Client: The target is a DUF1642 domain-containing protein from Bacillales.

Target sequence: MGKRTMLKISELKKSLKQLDQKELIQLVVDMSKLNTDVKEFLATKYGGEEVVNELFNKAKKKITNEFFPEKGMPKLRLTEAKKAIADFKKTTGDDMKVADLMLLYVEMGTEFTRSYGDIDWNFYNNMIVMYGKVAGACEKKEELYSLLKDRLYSCVLMSQGTGWGYEDALCEIYYSISWVTEEDDE

Starting minibinder sequence: QMTPELKQMYSILKWFLNRVDRLAGGNDKEVSELMSKLNSGDLSEEDYDELFERAKEAMKELKQ

The two are predicted to dock like this:
């Protein structure tokens, strides 16, 4: 009996080297059936942009449904919405679309409070932190800022009339982005 | 007895009904009935969904 339940990588490699191509293909197929994350990873690697877009739309729906579900009441499970973003990042590595999803999260939270009223400081702090992450990503990559700039500014406008200093916080973060110009905030 | 999901739904609906009640000045009988039903316990997900829809309608009427 071994001292642990798992093989060392070197022992695993030695075993795998005994397999021919047909056997290795079947093993990978079997792994994809065993675990959904593996299946999605392989789909993004070999399925091209169409698969990434499908996963993106799936993540968008998971986020949106926490705030504005098609059926039933909102559940506002912020951890679940953030998990949808994290899972998309893990599976695809598409950081541009990850930033898009992060901004969607803030847009949904802001629109919810605009529609139904202030919730609490913790809710707004969750939105502020995520908005800051989007702003930070935009700071590192001007192309991303150019893609998201209108939506970033719209979040500031949508936050007007909210409490707990939310508008001031978003405004401060927005104008901290070095790419922002006078023309962008018109 | 309440699952985490039912607890979350209760919390959101309680927050929303308190907000609608404040909008009504504490004087709306339908809103008072909804709050009483919320506090009765033993609600299903379907019950919470129904109460939320009624609360939304009450808010819409008060804003007119």
């Amino acid at each position: 009996m071994g001292k642990r339940t798992m093989l060392k990588i070197s022992e695993l490699k030695k075993s795998l080297k005994q397999l021919d191509q047909k056997e290795l293909i079947q093993l990978v197929v079997d792994m994809s059936k065993l675990n959904t994350d593996v299946k999605e990873f392989l789909a993004t690697k070999y399925g091209g942009e169409e698969v990434v877009n499908e996963l993106f739309n799936k993540a968008k729906k998971k986020i949106t449904n926490e705030f504005f579900p098609e059926k039933g009441m909102p559940k506002l499970r912020l951890t679940e919405a953030k998990k949808a973003i994290a899972d998309f990042k893990k599976t695809t590595g598409d950081d541009m679309k990850v930033a898009d999803l992060m901004l969607l999260y803030v847009e949904m939270g802001t629109e919810f409070t605009r529609s139904y009223g202030d919730i609490d400081w913790n809710f707004y702090n969750n939105m502020i932190v995520m908005y800051g992450k989007v702003a930070g990503a935009c700071e590192k990559k001007e192309e991303l800022y150019s893609l998201l700039k209108d939506r970033l500014y719209s979040c500031v406008l949508m936050s007007q009339g909210t409490g707990w200093g939310y508008e001031d916080a978003l405004c401060e973060i927005y104008y901290s982005i070095s790419w922002v110009t006078e023309e962008d905030d018109e | 007895q309440m699952t985490p999901e039912l607890k979350q739904m209760y919390s959101i609906l309680k927050w929303f009904l308190n907000r609608v009640d404040r909008l009504a000045g504490g004087n709306d009988k339908e809103v008072s009935e909804l709050m009483s039903k919320l506090n009765s316990g033993d609600l299903s997900e379907e019950d919470y969904d129904e109460l939320f829809e009624r609360a939304k309608e009450a808010m819409k009427e008060l804003k007119q």

Consultant: All structures and binding outcomes discussed here are computed predictions, not measurements.

Client: Would the substitutions M9->L/F52->Y be likely to compromise the binder's hold on the target?

Consultant: Yes, probably severely. In the starting binder, M9 on helix 1 lies against target M73 and K75, while F52 on helix 3 meets target M73, P74 and Y116. Leucine branches where methionine is flexible, and tyrosine adds a hydroxyl. Either could disturb the fit, but the variant has no reliable placement to show which.

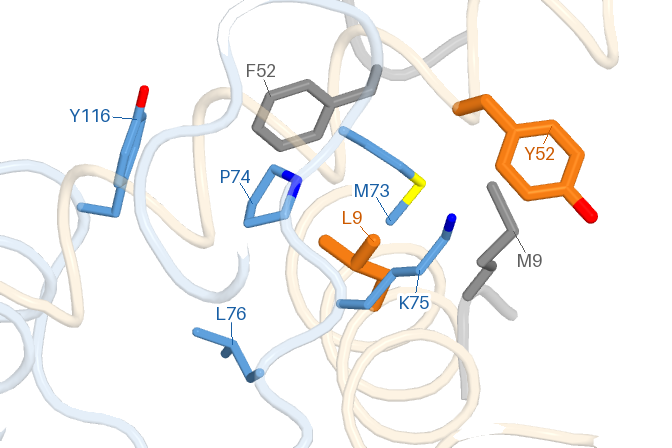
M9->L/F52->Y laid onto the earlier pose, with old side chains gray, new ones orange, and target M73, P74, K75, L76 and Y116 blue. These views use one predicted model apiece and draw its polar contacts as dashes; the discussion ignores those that don't recur across predictions.

Client: What is the expected effect of Q8->E/F52->M?

Consultant: It is expected to diminish binding greatly. Binder Q8 hydrogen-bonds to the backbone of target K75. Glutamate cannot donate a hydrogen bond as glutamine can, and methionine removes the ring at binder position 52. Both are plausible costs, though no trustworthy complex emerges to separate them.

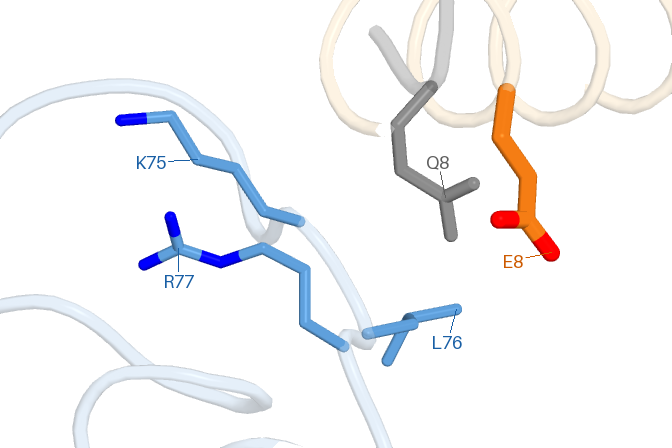
Q8->E laid onto the earlier pose, beside target K75, L76 and R77.

Client: How would binding shift if the binder took on F52->W/K56->H?

Consultant: It would probably stay about the same. Binder W52 keeps phenylalanine's partners, target M73, P74 and Y116, so a larger ring seems to fit. Binder H56 rests on target Y116 as lysine does and adds a hydrogen bond to it, while binder E45 gains a salt bridge to target K75. These additions bring no clear benefit, and the starting design remains the current lead.

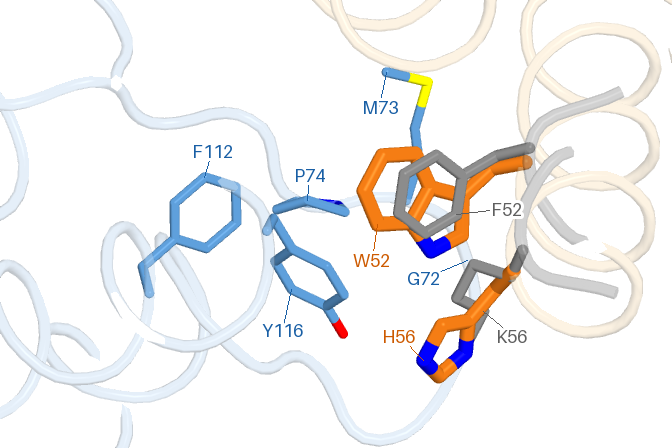
F52->W/K56->H with target G72, M73, P74, F112 and Y116.

Client: What happens to binding if we go with E5->W/Y48->W?

Consultant: It is predicted to get much weaker. Binder E5 only grazes target K75 and R77, and binder Y48 just reaches target M73. With two tryptophans, the binder cannot be placed with any certainty. Their bulk may be the trouble, or the loss of a negative charge near two basic residues.

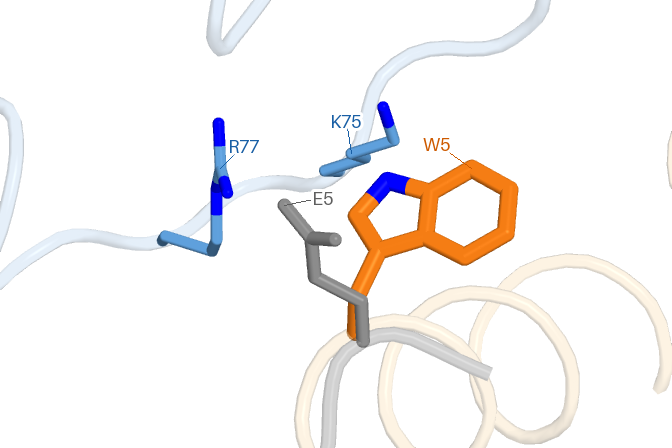
E5->W laid onto the earlier pose, near target K75 and R77.

Client: Does Q8->N/E57->A weaken binding?

Consultant: No, predicted binding is far stronger, and this becomes the current lead. Binder N8 keeps the hydrogen bond to the target K75 backbone using a shorter amide side chain. Binder position 57 has no lasting target contact before or after, though alanine generally suits a helix. Binder F52 even loses its contact with target Y116, so the contacts don't explain the gain, and neither substitution can take sole credit.

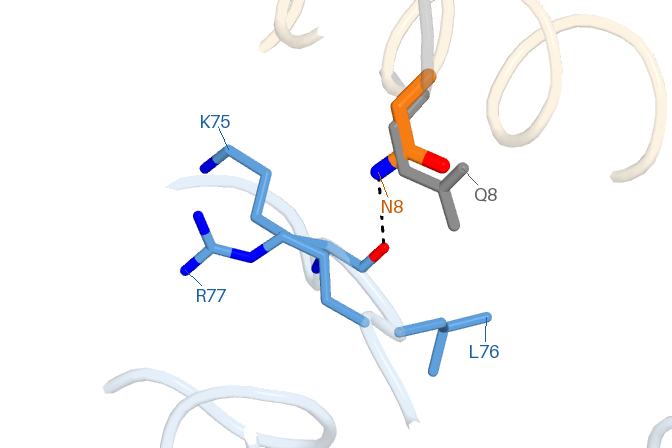
Q8->N beside target K75, L76 and R77.

Client: Would K29->A/F52->H be likely to loosen the binder's hold?

Consultant: Yes, probably by a lot. Binder K29 sits on helix 2 without a steady target partner, whereas binder F52 covers target M73 and P74. Histidine is smaller and more polar, so it may cover that nonpolar patch less well. That is an inference, since the variant finds no dependable binding position.

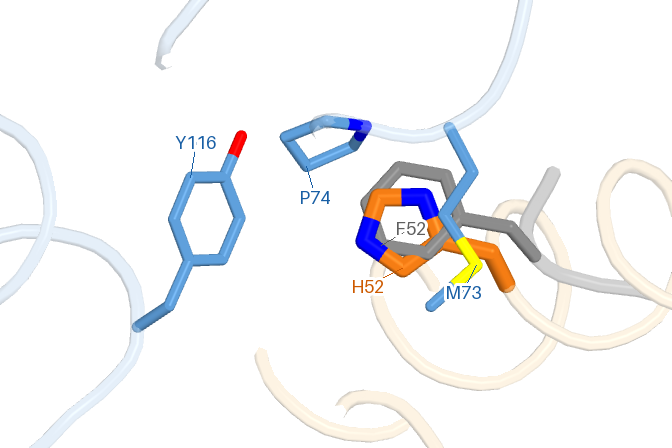
F52->H with target M73, P74 and Y116.

Client: What effect should I expect from L23->M/F52->H?

Consultant: Expect a large drop in binding. Binder L23, on helix 1, makes no persistent contact with the target, and methionine keeps it nonpolar. The bound arrangement is again uncertain. Suspicion falls on F52->H, shared with the previous round, though neither round tests it alone.

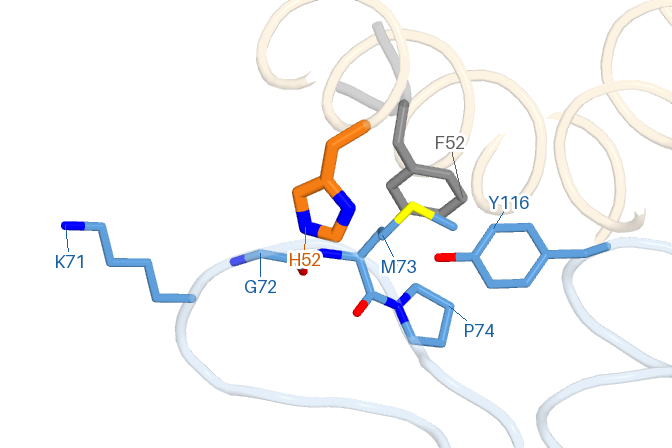
F52->H laid onto the earlier pose, near target K71, G72, M73, P74 and Y116.

Client: How would binding shift with N8->D/W15->Y/D49->V/K63->L?

Consultant: It would likely weaken sharply. In the current lead, binder N8, W15 and D49 hydrogen-bond to the target backbone at K75, D118 and M73, respectively. W15 also nestles among target F112, Y116 and I119, while binder K63 skims target S115. The substitutions alter all three bonding groups, shrink the large ring and remove lysine's charge. With no credible complex, I can't apportion the damage.

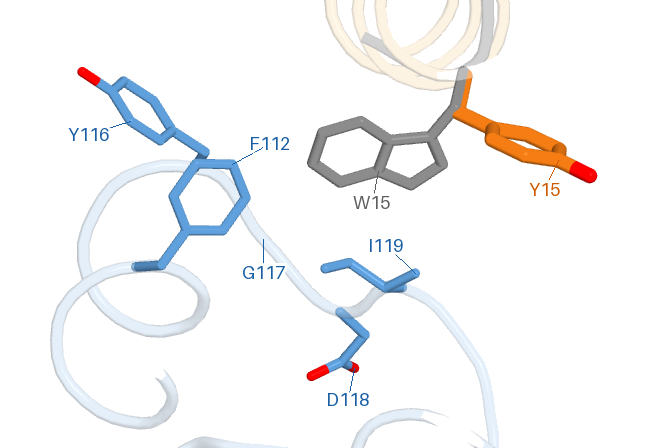
W15->Y laid onto the earlier pose, with target F112, Y116, G117, D118 and I119.

Client: What happens if we go with R19->K/F52->H?

Consultant: Modelled binding gets much weaker. Binder R19 lies against target G117, and lysine keeps its positive charge in a smaller group. Histidine again replaces the nonpolar ring facing target M73 and P74. The variant's placement is too doubtful to reveal what either new side chain does.

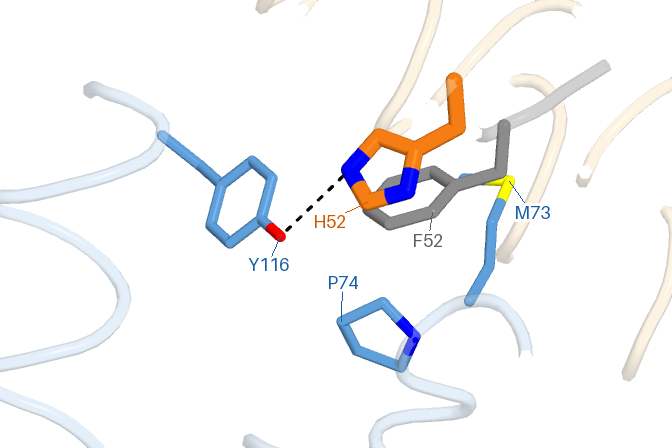
F52->H beside target M73, P74 and Y116.

Client: Does F52->H/E53->R weaken binding?

Consultant: Yes, greatly, according to the prediction. Binder E53 lies at the fringe of the interface by target G72, and arginine reverses its charge right next to the altered ring. No convincing complex results. None of the partners tried with H52 on this lead makes it work.

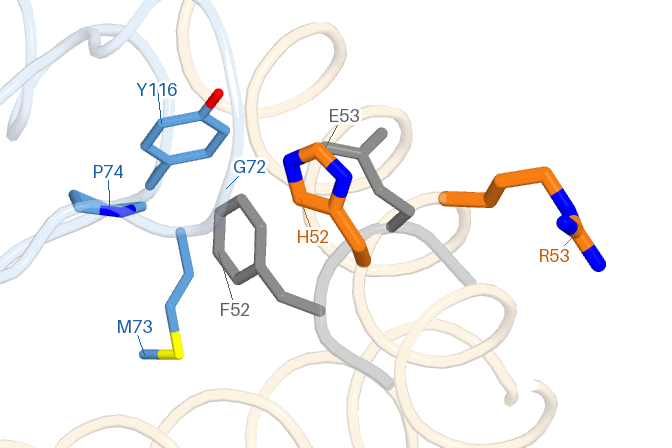
F52->H/E53->R laid onto the earlier pose, near target G72, M73, P74 and Y116.

Client: Would K56->A/K63->L be likely to compromise the hold?

Consultant: Yes, probably badly. Binder K56 leans on target Y116, a contact that the short alanine loses, and binder L63 gives up lysine's faint touch on target S115. Binder R19 gains contact with target Y116, but binder W15 stops packing against target D118. A long side chain at binder position 56 may help enclose the tyrosine, though this pair doesn't isolate that effect.

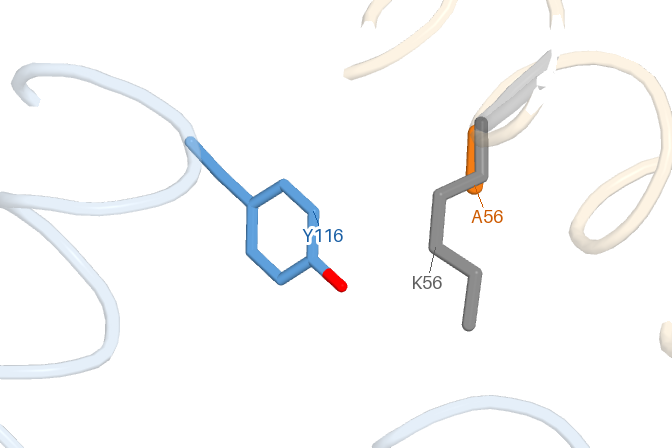
K56->A beside target Y116.

Client: What is the expected effect of D49->Q/E53->N?

Consultant: Binding is expected to fall steeply. Binder Q49 still touches target G72 but lacks aspartate's hydrogen bond to the target M73 backbone. Binder N53 has no steady contact, and binder M9 comes away from target K75. The short aspartate may suit this loop's backbone better, although removing two negative charges near a basic stretch of the target could also matter.

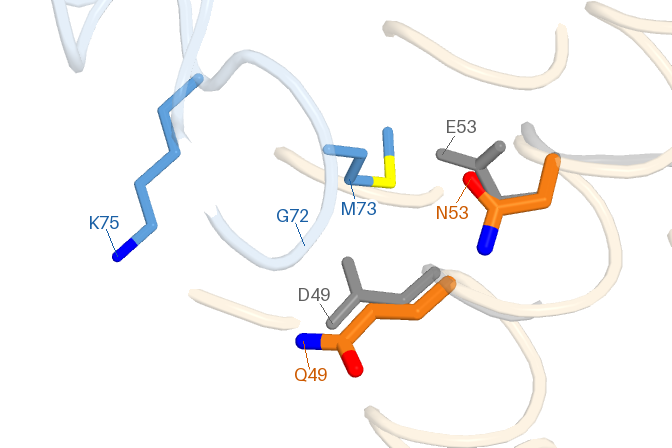
D49->Q/E53->N with target G72, M73 and K75.

Client: How would binding shift if the binder took on R19->K/A58->V?

Consultant: It would probably strengthen, and both substitutions join the current lead. Binder K19 keeps arginine's contact with target G117 and adds a hydrogen bond to the target D118 backbone. Lysine's amino group is a good donor for a loop's exposed carbonyls, which may explain the gain. Binder position 58 has no steady target contact either way, but valine could contribute indirectly.

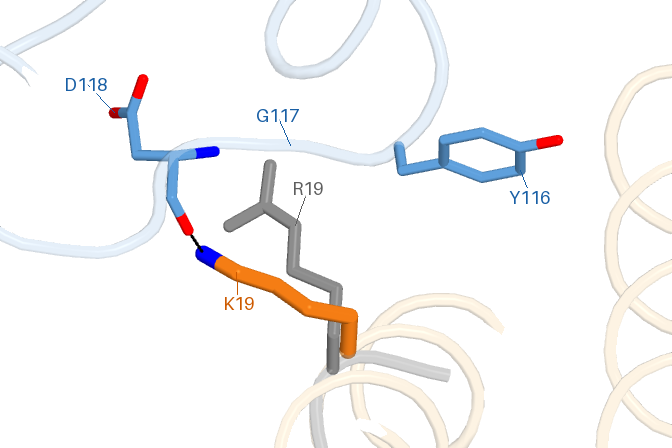
R19->K with target Y116, G117 and D118.

Client: What happens to binding with F52->H/K63->L?

Consultant: It is computed to get much weaker. In this lead, binder F52 meets target M73, P74 and Y116. H52 loses P74 but hydrogen-bonds to Y116, and binder L63 no longer reaches target S115.

Contacts along helix 1 change too. Binder I12 gains target P74 and Y116, and binder K19 bonds to the target R114 backbone, while binder M9 loses target K75 and binder W15 loses target F112 and Y116. New hydrogen bonds evidently don't guarantee a better design.

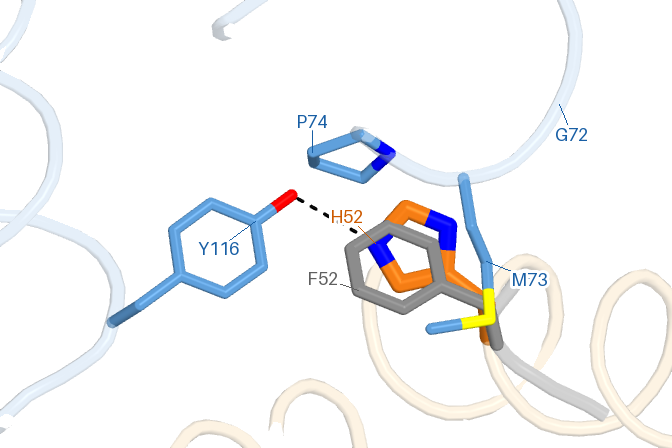
F52->H with target G72, M73, P74 and Y116.

Client: Does L13->F/K63->N weaken binding?

Consultant: Yes, a large loss is predicted. Binder F13 presses on target M73, which leucine only brushes, but binder K56 loses target Y116 and binder N63 has no lasting partner. The bigger ring might shift how the helices sit, although the asparagine's share is unknown.

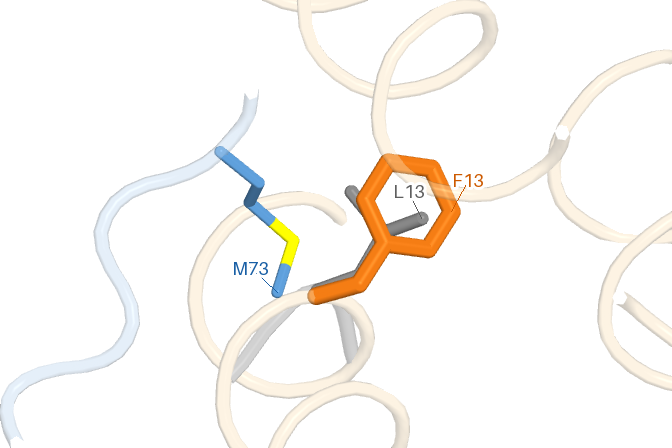
L13->F beside target M73.

Client: Would N8->E/F52->L be likely to compromise the hold?

Consultant: Yes, most likely severely. Glutamate replaces the binder amide that bonds to the target K75 backbone. Leucine stays nonpolar but offers no flat ring to target M73, P74 and Y116. The variant has no clear way of docking, echoing the earlier round that combines glutamate at position 8 with a nonaromatic residue at 52.

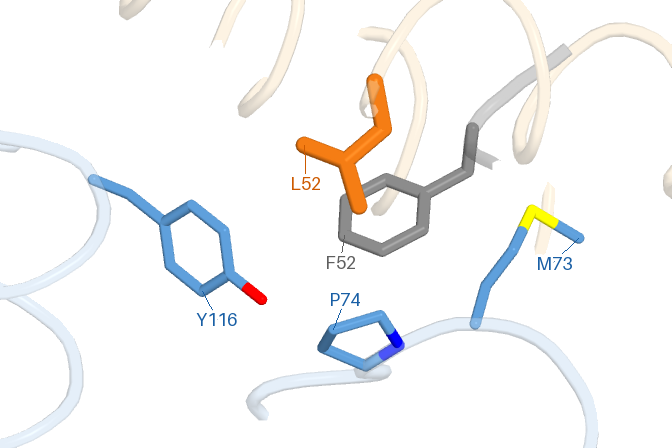
F52->L with target M73, P74 and Y116.

Client: What is the expected effect of E5->D/K14->Q/F52->H/K63->L?

Consultant: It is expected to enhance binding, and all four carry into the current lead. Where binder E5 hardly reaches target K75, D5 lies against it and forms salt bridges with target K75 and R77. Binder H52 touches target M73 and hydrogen-bonds to target Y116, while binder Q14 and L63 have no steady contacts. Binder I12 trades target L76 for P74, F112 and Y116, and binder W15 loses those last two.

F52->H/K63->L by itself fares far worse on the same lead, so the difference lies with adding E5->D/K14->Q. The salt bridges make D5 the likelier cause, but Q14 isn't ruled out.

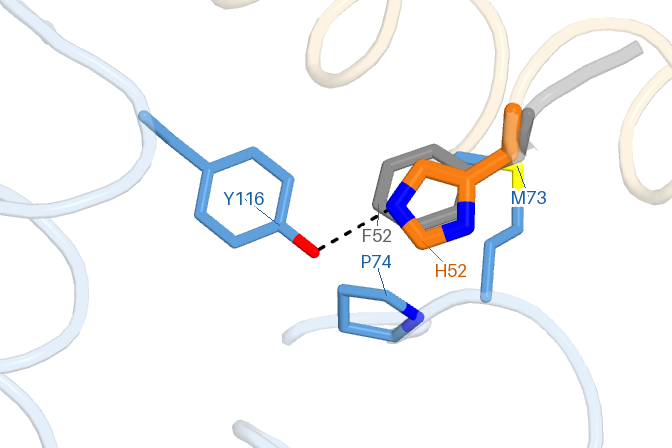
F52->H among target M73, P74 and Y116.

Client: How would binding shift with I12->M/H52->M?

Consultant: It would likely weaken greatly. Binder I12 now sits centrally, touching target M73, P74, K75, F112 and Y116. Methionine replaces its compact, branched shape with a flexible chain, and at binder position 52 it removes the ring that hydrogen-bonds to target Y116. Either could spoil the fit, and the variant yields no reliable complex.

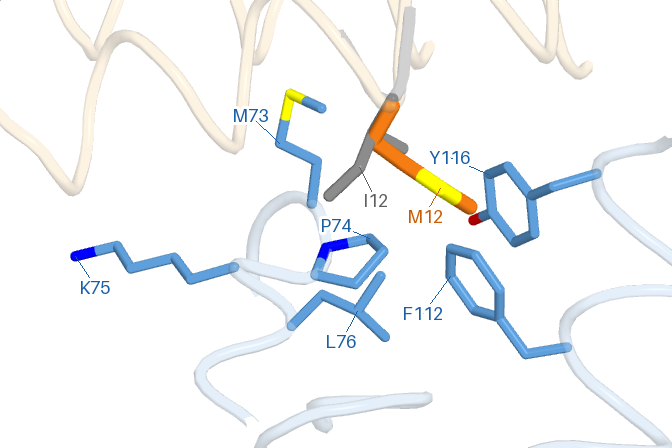
I12->M laid onto the earlier pose, with target M73, P74, K75, L76, F112 and Y116.

Client: Which design comes out best overall?

Consultant: The one carrying E5->D/Q8->N/K14->Q/R19->K/F52->H/E57->A/A58->V/K63->L. Its predicted binding is far better than the starting design's, and its interface is modelled with confidence.

Its sequence is: QMTPDLKNMYSILQWFLNKVDRLAGGNDKEVSELMSKLNSGDLSEEDYDELHERAKAVMKELLQ

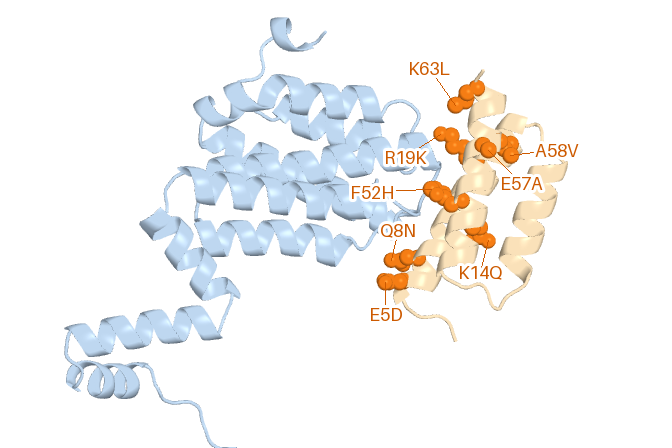
The whole final complex, with the target pale blue, the binder pale orange and side chains that differ from the start as orange spheres.

Client: What does this target want from a binder?

Consultant: The predictions favor a nonpolar helix face spanning the target's M73 loop and the region around its Y116. In the final model, the branched binder I12 touches both. Binder M9 and L13 cover target M73, binder W15 meets target L76 and I119, and binder F16 meets target S115 and Y116.

Around that core, they favor polar groups that reach the target backbone: a short amide at binder position 8 for K75, aspartate at 49 for M73, and lysine at 19, which bonds to R114 in the final model. Acidic binder residues complement the basic loop, with D5 pairing with target K75 and R77, and E45 with target K75.

Binder position 52 appears to want an aromatic ring. Phenylalanine serves, tryptophan is tolerated alongside H56, and histidine comes out ahead only with D5, Q14 and L63 present. Tyrosine fares poorly in its one pairing.

The predictions disfavor designs with methionine or leucine at binder position 52, an acid at 8, tryptophans at 5 and 48, phenylalanine at 13, alanine at 56, or replacements for M9, I12, W15 or D49. Every round combines substitutions, so treat these as cautions drawn from combinations, and judge each side chain together with its neighbours.